Mutations in a minibinder designed against ClpS

The target was the ATP-dependent Clp protease adapter protein ClpS from Bdellovibrionales: MRLSNDSHDDSYREEDDNHSQTGILEKTKTKTKKPSLYKVILLNDDYTPMDFVILVLMKFFKKSEQEATQIMLNVHQKGSGLAGVFPFEVAETKVYQVNGLAKNQKYPLKCILEKE

The starting design was a 73-residue minibinder: MSPIDRLIARLTAVFARLAKKLLGAIARERSPEERERLIDIFERDANVLLRPLDRHRPPRGERLRAEVERSVQ

The site on ClpS comprised two helical stretches, one bearing M50 and D51 and the other running from E65 through L73 to H76 and Q77, together with loop residues including D46, Y47, P49, K106 and Y107. The binder's first helix lay across target L73, H76, Q77 and D46, and its second ran along target Y47 to D51. All structures and outcomes described here were computed rather than measured. Each trial introduced one mutation into the parent, meaning the best design up to that point.

Trial 1. The mutation K21F replaced a lysine in the binder's first helix that lay against target D46 and formed a salt bridge with it. In comparison to the parent, the variant showed a large predicted loss of affinity and could not be placed reliably on the target. Phenylalanine cannot pair with a carboxylate, so the lost bridge was the likely cause.

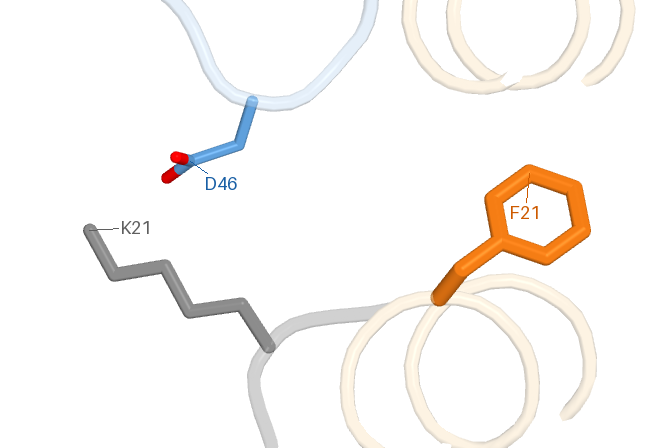
K21F overlaid on the parent's pose near target D46, with the old side chain gray, the new one orange and target residues blue. Only one of the repeated predictions is pictured each time, with dashes for its possible hydrogen bonds; the text follows the consensus of the predictions, so the two can differ.

Trial 2. L18Y enlarged a first-helix leucine that rested against target D46 and H76. Per the model, this probably lowered affinity substantially. The tyrosine touched the same residues, but the pose shifted, and binder R10 and L49 lost their packing against target Q77 and M50, respectively. The ring appeared too bulky to fit without displacing the binder.

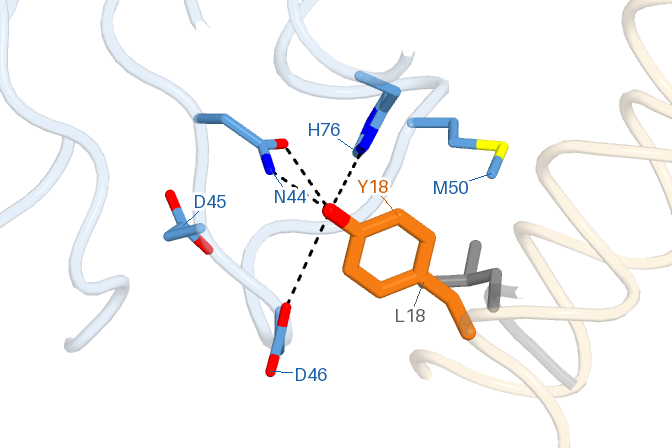
L18Y beside target D46, M50 and H76.

Trial 3. R37E reversed the charge of a second-helix residue that only grazed target Y47. The computed call was much worse, with no dependable bound arrangement. So faint a contact did not explain the result, although added negative charge may have been unwelcome near a site containing the acidic D46 and D51.

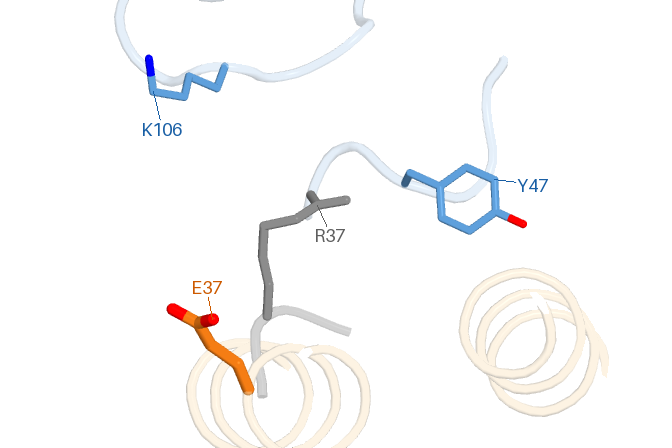
R37E overlaid on the parent's pose near target Y47 and K106.

Trial 4. L22N put a polar amide in place of the first-helix leucine that leaned on target Y47. Relative to the parent, the variant showed a steep fall in predicted affinity, and its placement became uncertain. Asparagine is a poor substitute for a hydrocarbon against an aromatic ring, and the position probably needed nonpolar character.

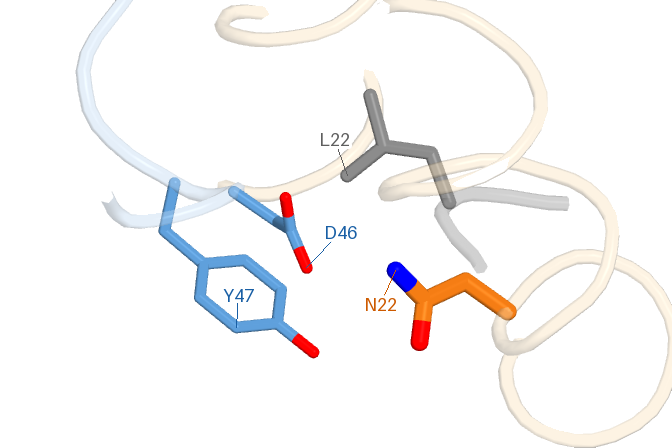
L22N overlaid on the parent's pose near target D46 and Y47.

Trial 5. L22I exchanged the same leucine, still against target Y47, for its isomer. According to the model, this probably did not alter affinity, and leucine was retained. Isoleucine merely brushed target D46 and Y47. Taken with the asparagine result, this suggested that hydrophobicity mattered more here than close contact with the ring.

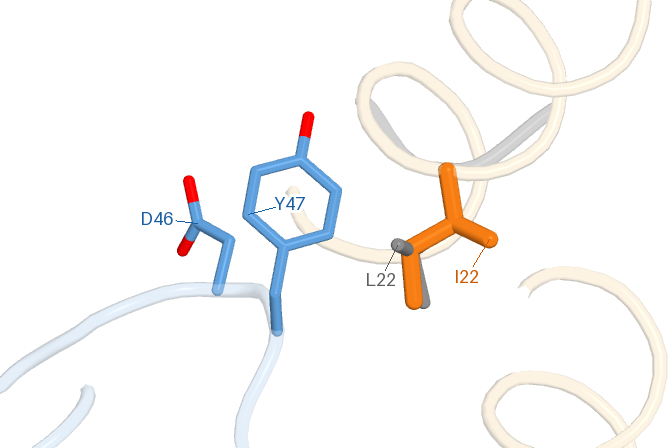
L22I beside target D46 and Y47.

Trial 6. R17F replaced a first-helix arginine that formed a salt bridge with target D46 and hydrogen-bonded to target H76, including its backbone. The predicted verdict was far worse, and no credible complex emerged. A phenyl ring can supply neither charge nor hydrogen-bond donors, so it presumably broke this link between the target's loop and helix.

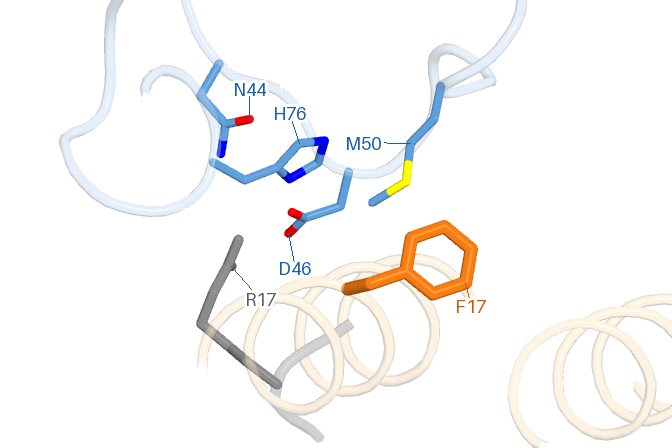
R17F overlaid on the parent's pose near target D46 and H76.

Trial 7. D45V changed the binder's second-helix aspartate, which touched target M50 and hydrogen-bonded to its backbone. Compared with the parent, the variant suffered a large loss of computed affinity and had no well-defined position. Valine's side chain cannot make that hydrogen bond and may have left a backbone polar group covered but unpaired.

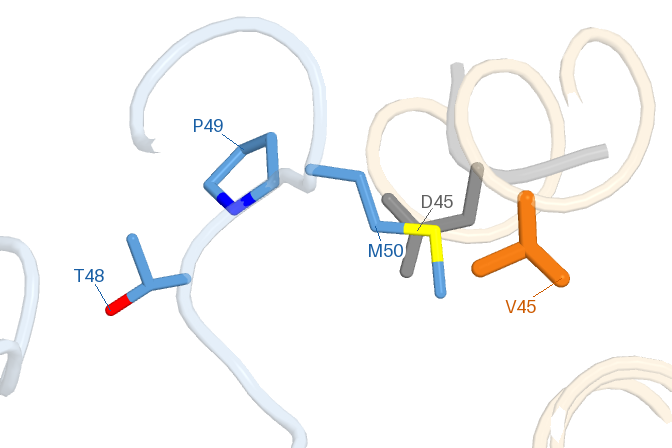
D45V overlaid on the parent's pose near target P49 and M50.

Trial 8. L49Y substituted a tyrosine for the second-helix leucine in contact with target M50. The model indicated that this probably reduced affinity severely, and it could not dock the variant with confidence. The larger, hydroxyl-bearing ring may have crowded the space beside the methionine.

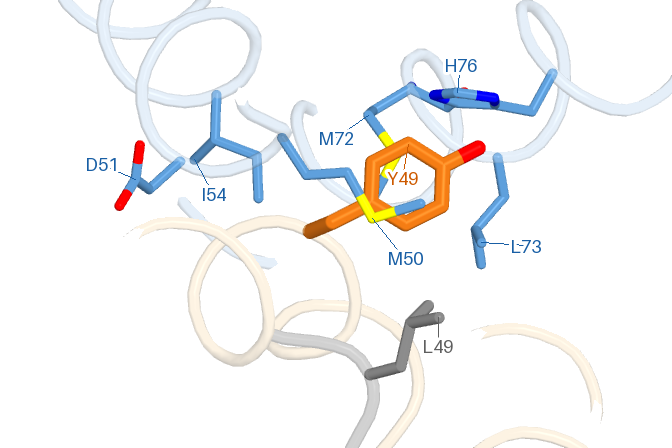
L49Y overlaid on the parent's pose near target M50, I54 and L73.

Trial 9. R10V shortened a first-helix arginine that hydrogen-bonded to target Q70, N74 and Q77 while lying along L73 and Q77. The computed call was much worse, with the binding mode left unresolved. Valine lacks both the reach and the donors to engage those amides, which probably accounted for the loss.

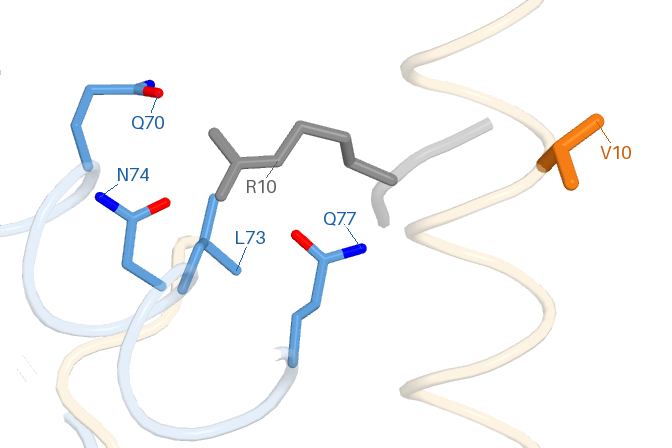
R10V overlaid on the parent's pose near target Q70, L73, N74 and Q77.

Trial 10. D45E lengthened the binder aspartate bonded to the backbone of target M50 by one methylene, keeping its charge. Against the parent, the variant showed a large drop in predicted affinity and yielded no trustworthy pose. Negative charge was evidently insufficient, and the hydrogen bond probably required a short side chain.

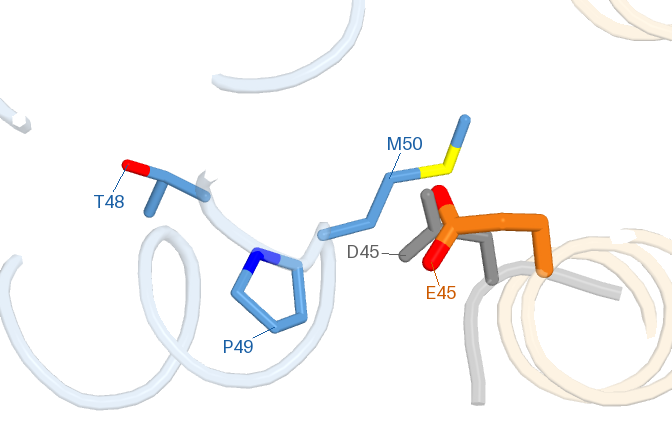
D45E beside target T48, P49 and M50.

Trial 11. D45N converted that same aspartate, facing target M50, into its neutral amide. Per the model, this probably boosted affinity, and the variant became the new parent. Asparagine preserved both the backbone hydrogen bond and the packing with M50, although binder R10 no longer rested on target Q77, nor binder L49 on M50. The contacts alone did not explain the gain. A plausible reading was that asparagine kept the required length while sparing the cost of burying a charge near target D51.

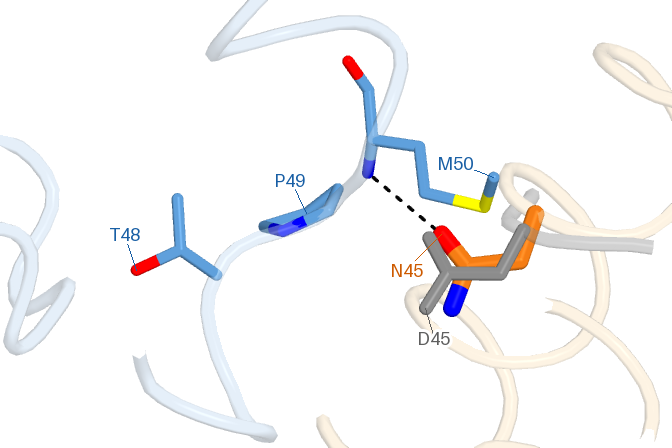
D45N beside target T48, P49 and M50.

Trial 12. E43R reversed the charge of a second-helix glutamate that had no persistent contact with the target. The predicted verdict was better, and the mutation was carried forward alongside D45N. Arginine made no lasting contact either, so any benefit was presumably indirect, perhaps through longer-range attraction to the site's acidic residues or an effect on the binder's own helix.

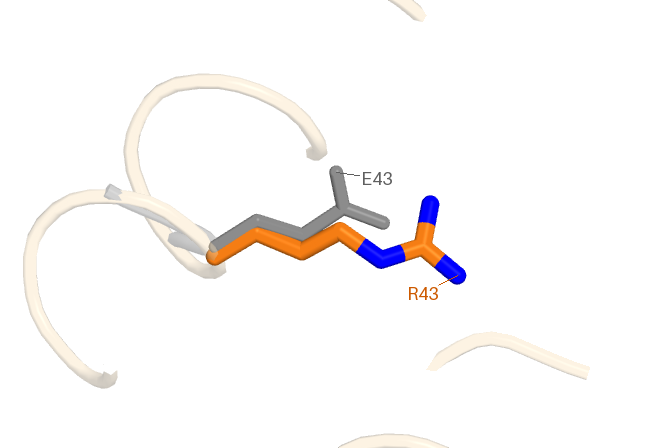
E43R, with no target residue close enough to be drawn.

Trial 13. A13S added a hydroxyl to a first-helix alanine that just reached target Q77. In comparison to the parent, the variant showed essentially no change in predicted affinity and was not adopted. Serine touched Q77 just as lightly, suggesting that either small residue could occupy this edge position.

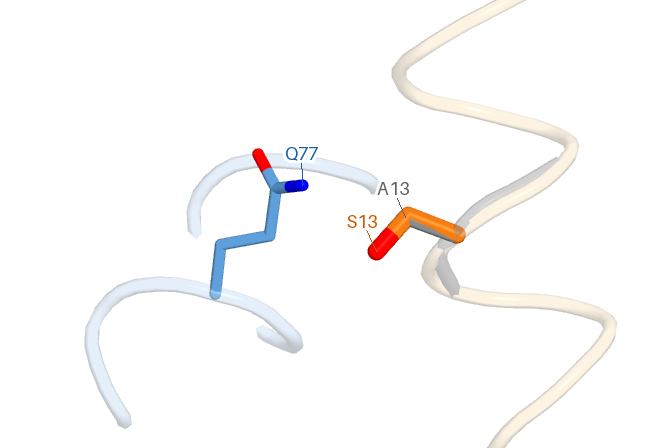
A13S beside target Q77.

Trial 14. R10L placed leucine at the binder arginine that hydrogen-bonded to target Q70, N74 and Q77 and lay against L73. By the model's estimate, this probably lowered affinity, and arginine stayed. Leucine contacted L73 and Q77 but made none of the hydrogen bonds. Elsewhere, binder L7 gained contact with target T69 and Q70, and binder L11 with target M50, while binder L18 lost its contact with M50. The added packing may have made the penalty milder than with valine, but apparently could not replace the polar network.

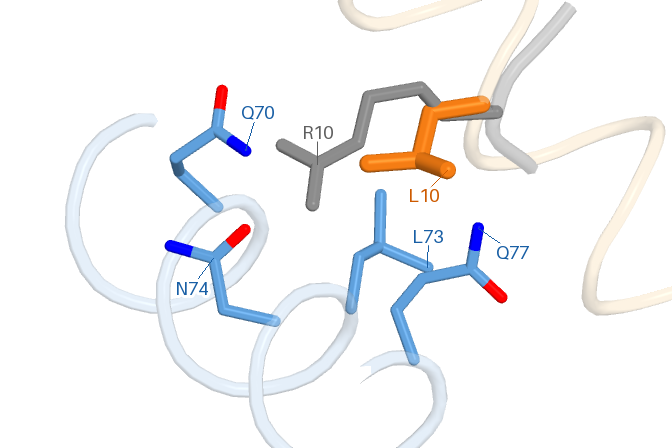
R10L beside target Q70, L73, N74 and Q77.

Trial 15. I41V removed a methyl group from the second-helix isoleucine that sat against target Y47 and P49. The computed call was no appreciable difference, so isoleucine remained. Valine kept P49 but lost Y47, while binder R17 regained a hydrogen bond to target H76. Either that bond compensated, or the tyrosine contact mattered little with binder L22 and L38 also covering the ring.

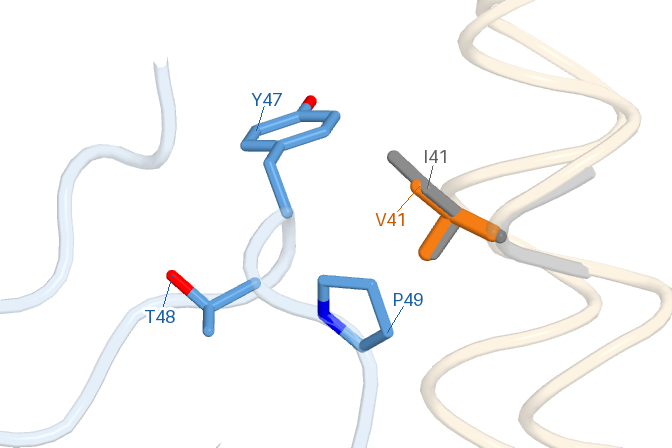
I41V beside target Y47, T48 and P49.

Trial 16. N45V replaced the binder asparagine that touched target M50 and hydrogen-bonded to its backbone. Relative to the parent, the variant showed a large loss of modelled affinity and could not be positioned reliably. Valine had now fared poorly in two backgrounds, supporting the inference that asparagine's advantage required hydrogen bonding and not neutrality alone.

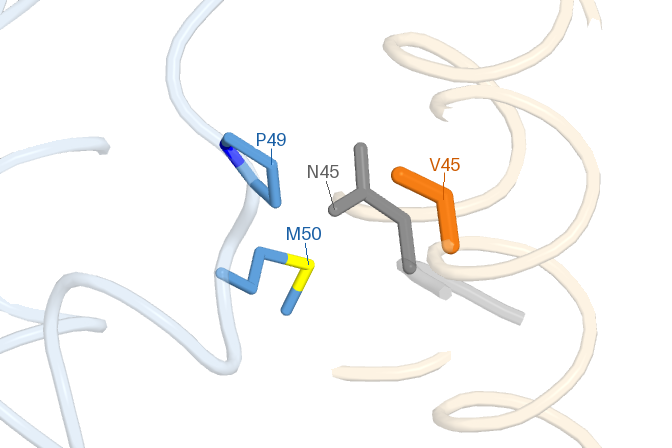
N45V overlaid on the parent's pose near target P49 and M50.

Trial 17. R51N changed a second-helix arginine that, in the parent, formed a salt bridge with target E65. The model suggested that this probably left affinity unchanged, and the parent was kept. Asparagine had no stable target contact. The bridge therefore seemed dispensable, perhaps because an ion pair at the rim of an interface competes with water.

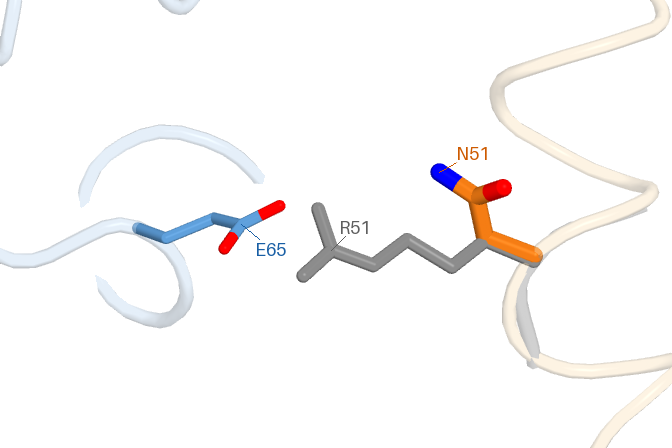
R51N near target E65.

Trial 18. R37F introduced an aromatic ring at the second-helix arginine, which now lightly touched target K106. The predicted verdict was no real difference, and the mutation was not carried forward. Phenylalanine settled against target K106 and Y107 without evident benefit. Positive charge thus appeared unnecessary here, and the earlier glutamate penalty more likely reflected the acid introduced than the arginine removed.

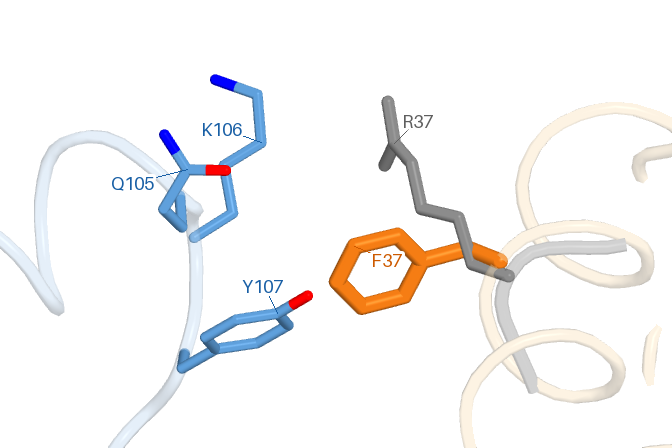
R37F beside target Q105, K106 and Y107.

The best design overall was that of trial 12, which carried D45N and E43R. It was predicted to bind far better than the starting design, with a confidently modelled interface.

Its sequence was: MSPIDRLIARLTAVFARLAKKLLGAIARERSPEERERLIDIFRRNANVLLRPLDRHRPPRGERLRAEVERSVQ

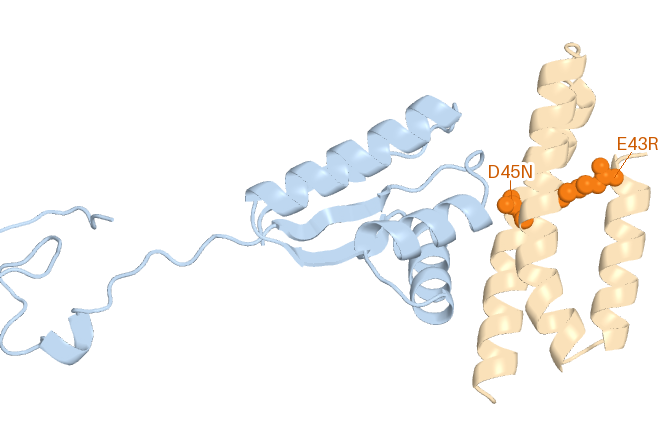
The final complex, with the target pale blue, the binder pale orange and the side chains that differ from the start shown as orange spheres.

For this site on ClpS, the predictions favored a nonpolar contact surface bordered by specific polar anchors. On the binder's first helix, these anchors were R10, donating hydrogen bonds to target Q70, N74 and Q77, and the basic R17 and K21, paired with target D46. On the second helix, position 45 called for a short side chain able to hydrogen-bond to the backbone of target M50, with asparagine preferred to aspartate. Arginine was favored over glutamate at position 43, despite making no steady contact.

Between the anchors, the predictions favored medium-sized aliphatic residues on the binder: leucine at 18 and 49, leucine or isoleucine at 22, and isoleucine or valine at 41. Binder L11, V14, L38, R44 and V48 also lined the interface, with R44 pairing with target D51, but their importance went untested. Serine at binder position 13, phenylalanine at 37 and asparagine at 51 were tolerated without predicted gain. The predictions argued against hydrophobic replacements for the polar anchors, tyrosine at 18 or 49, a polar amide at 22, and glutamate at 37 or 45.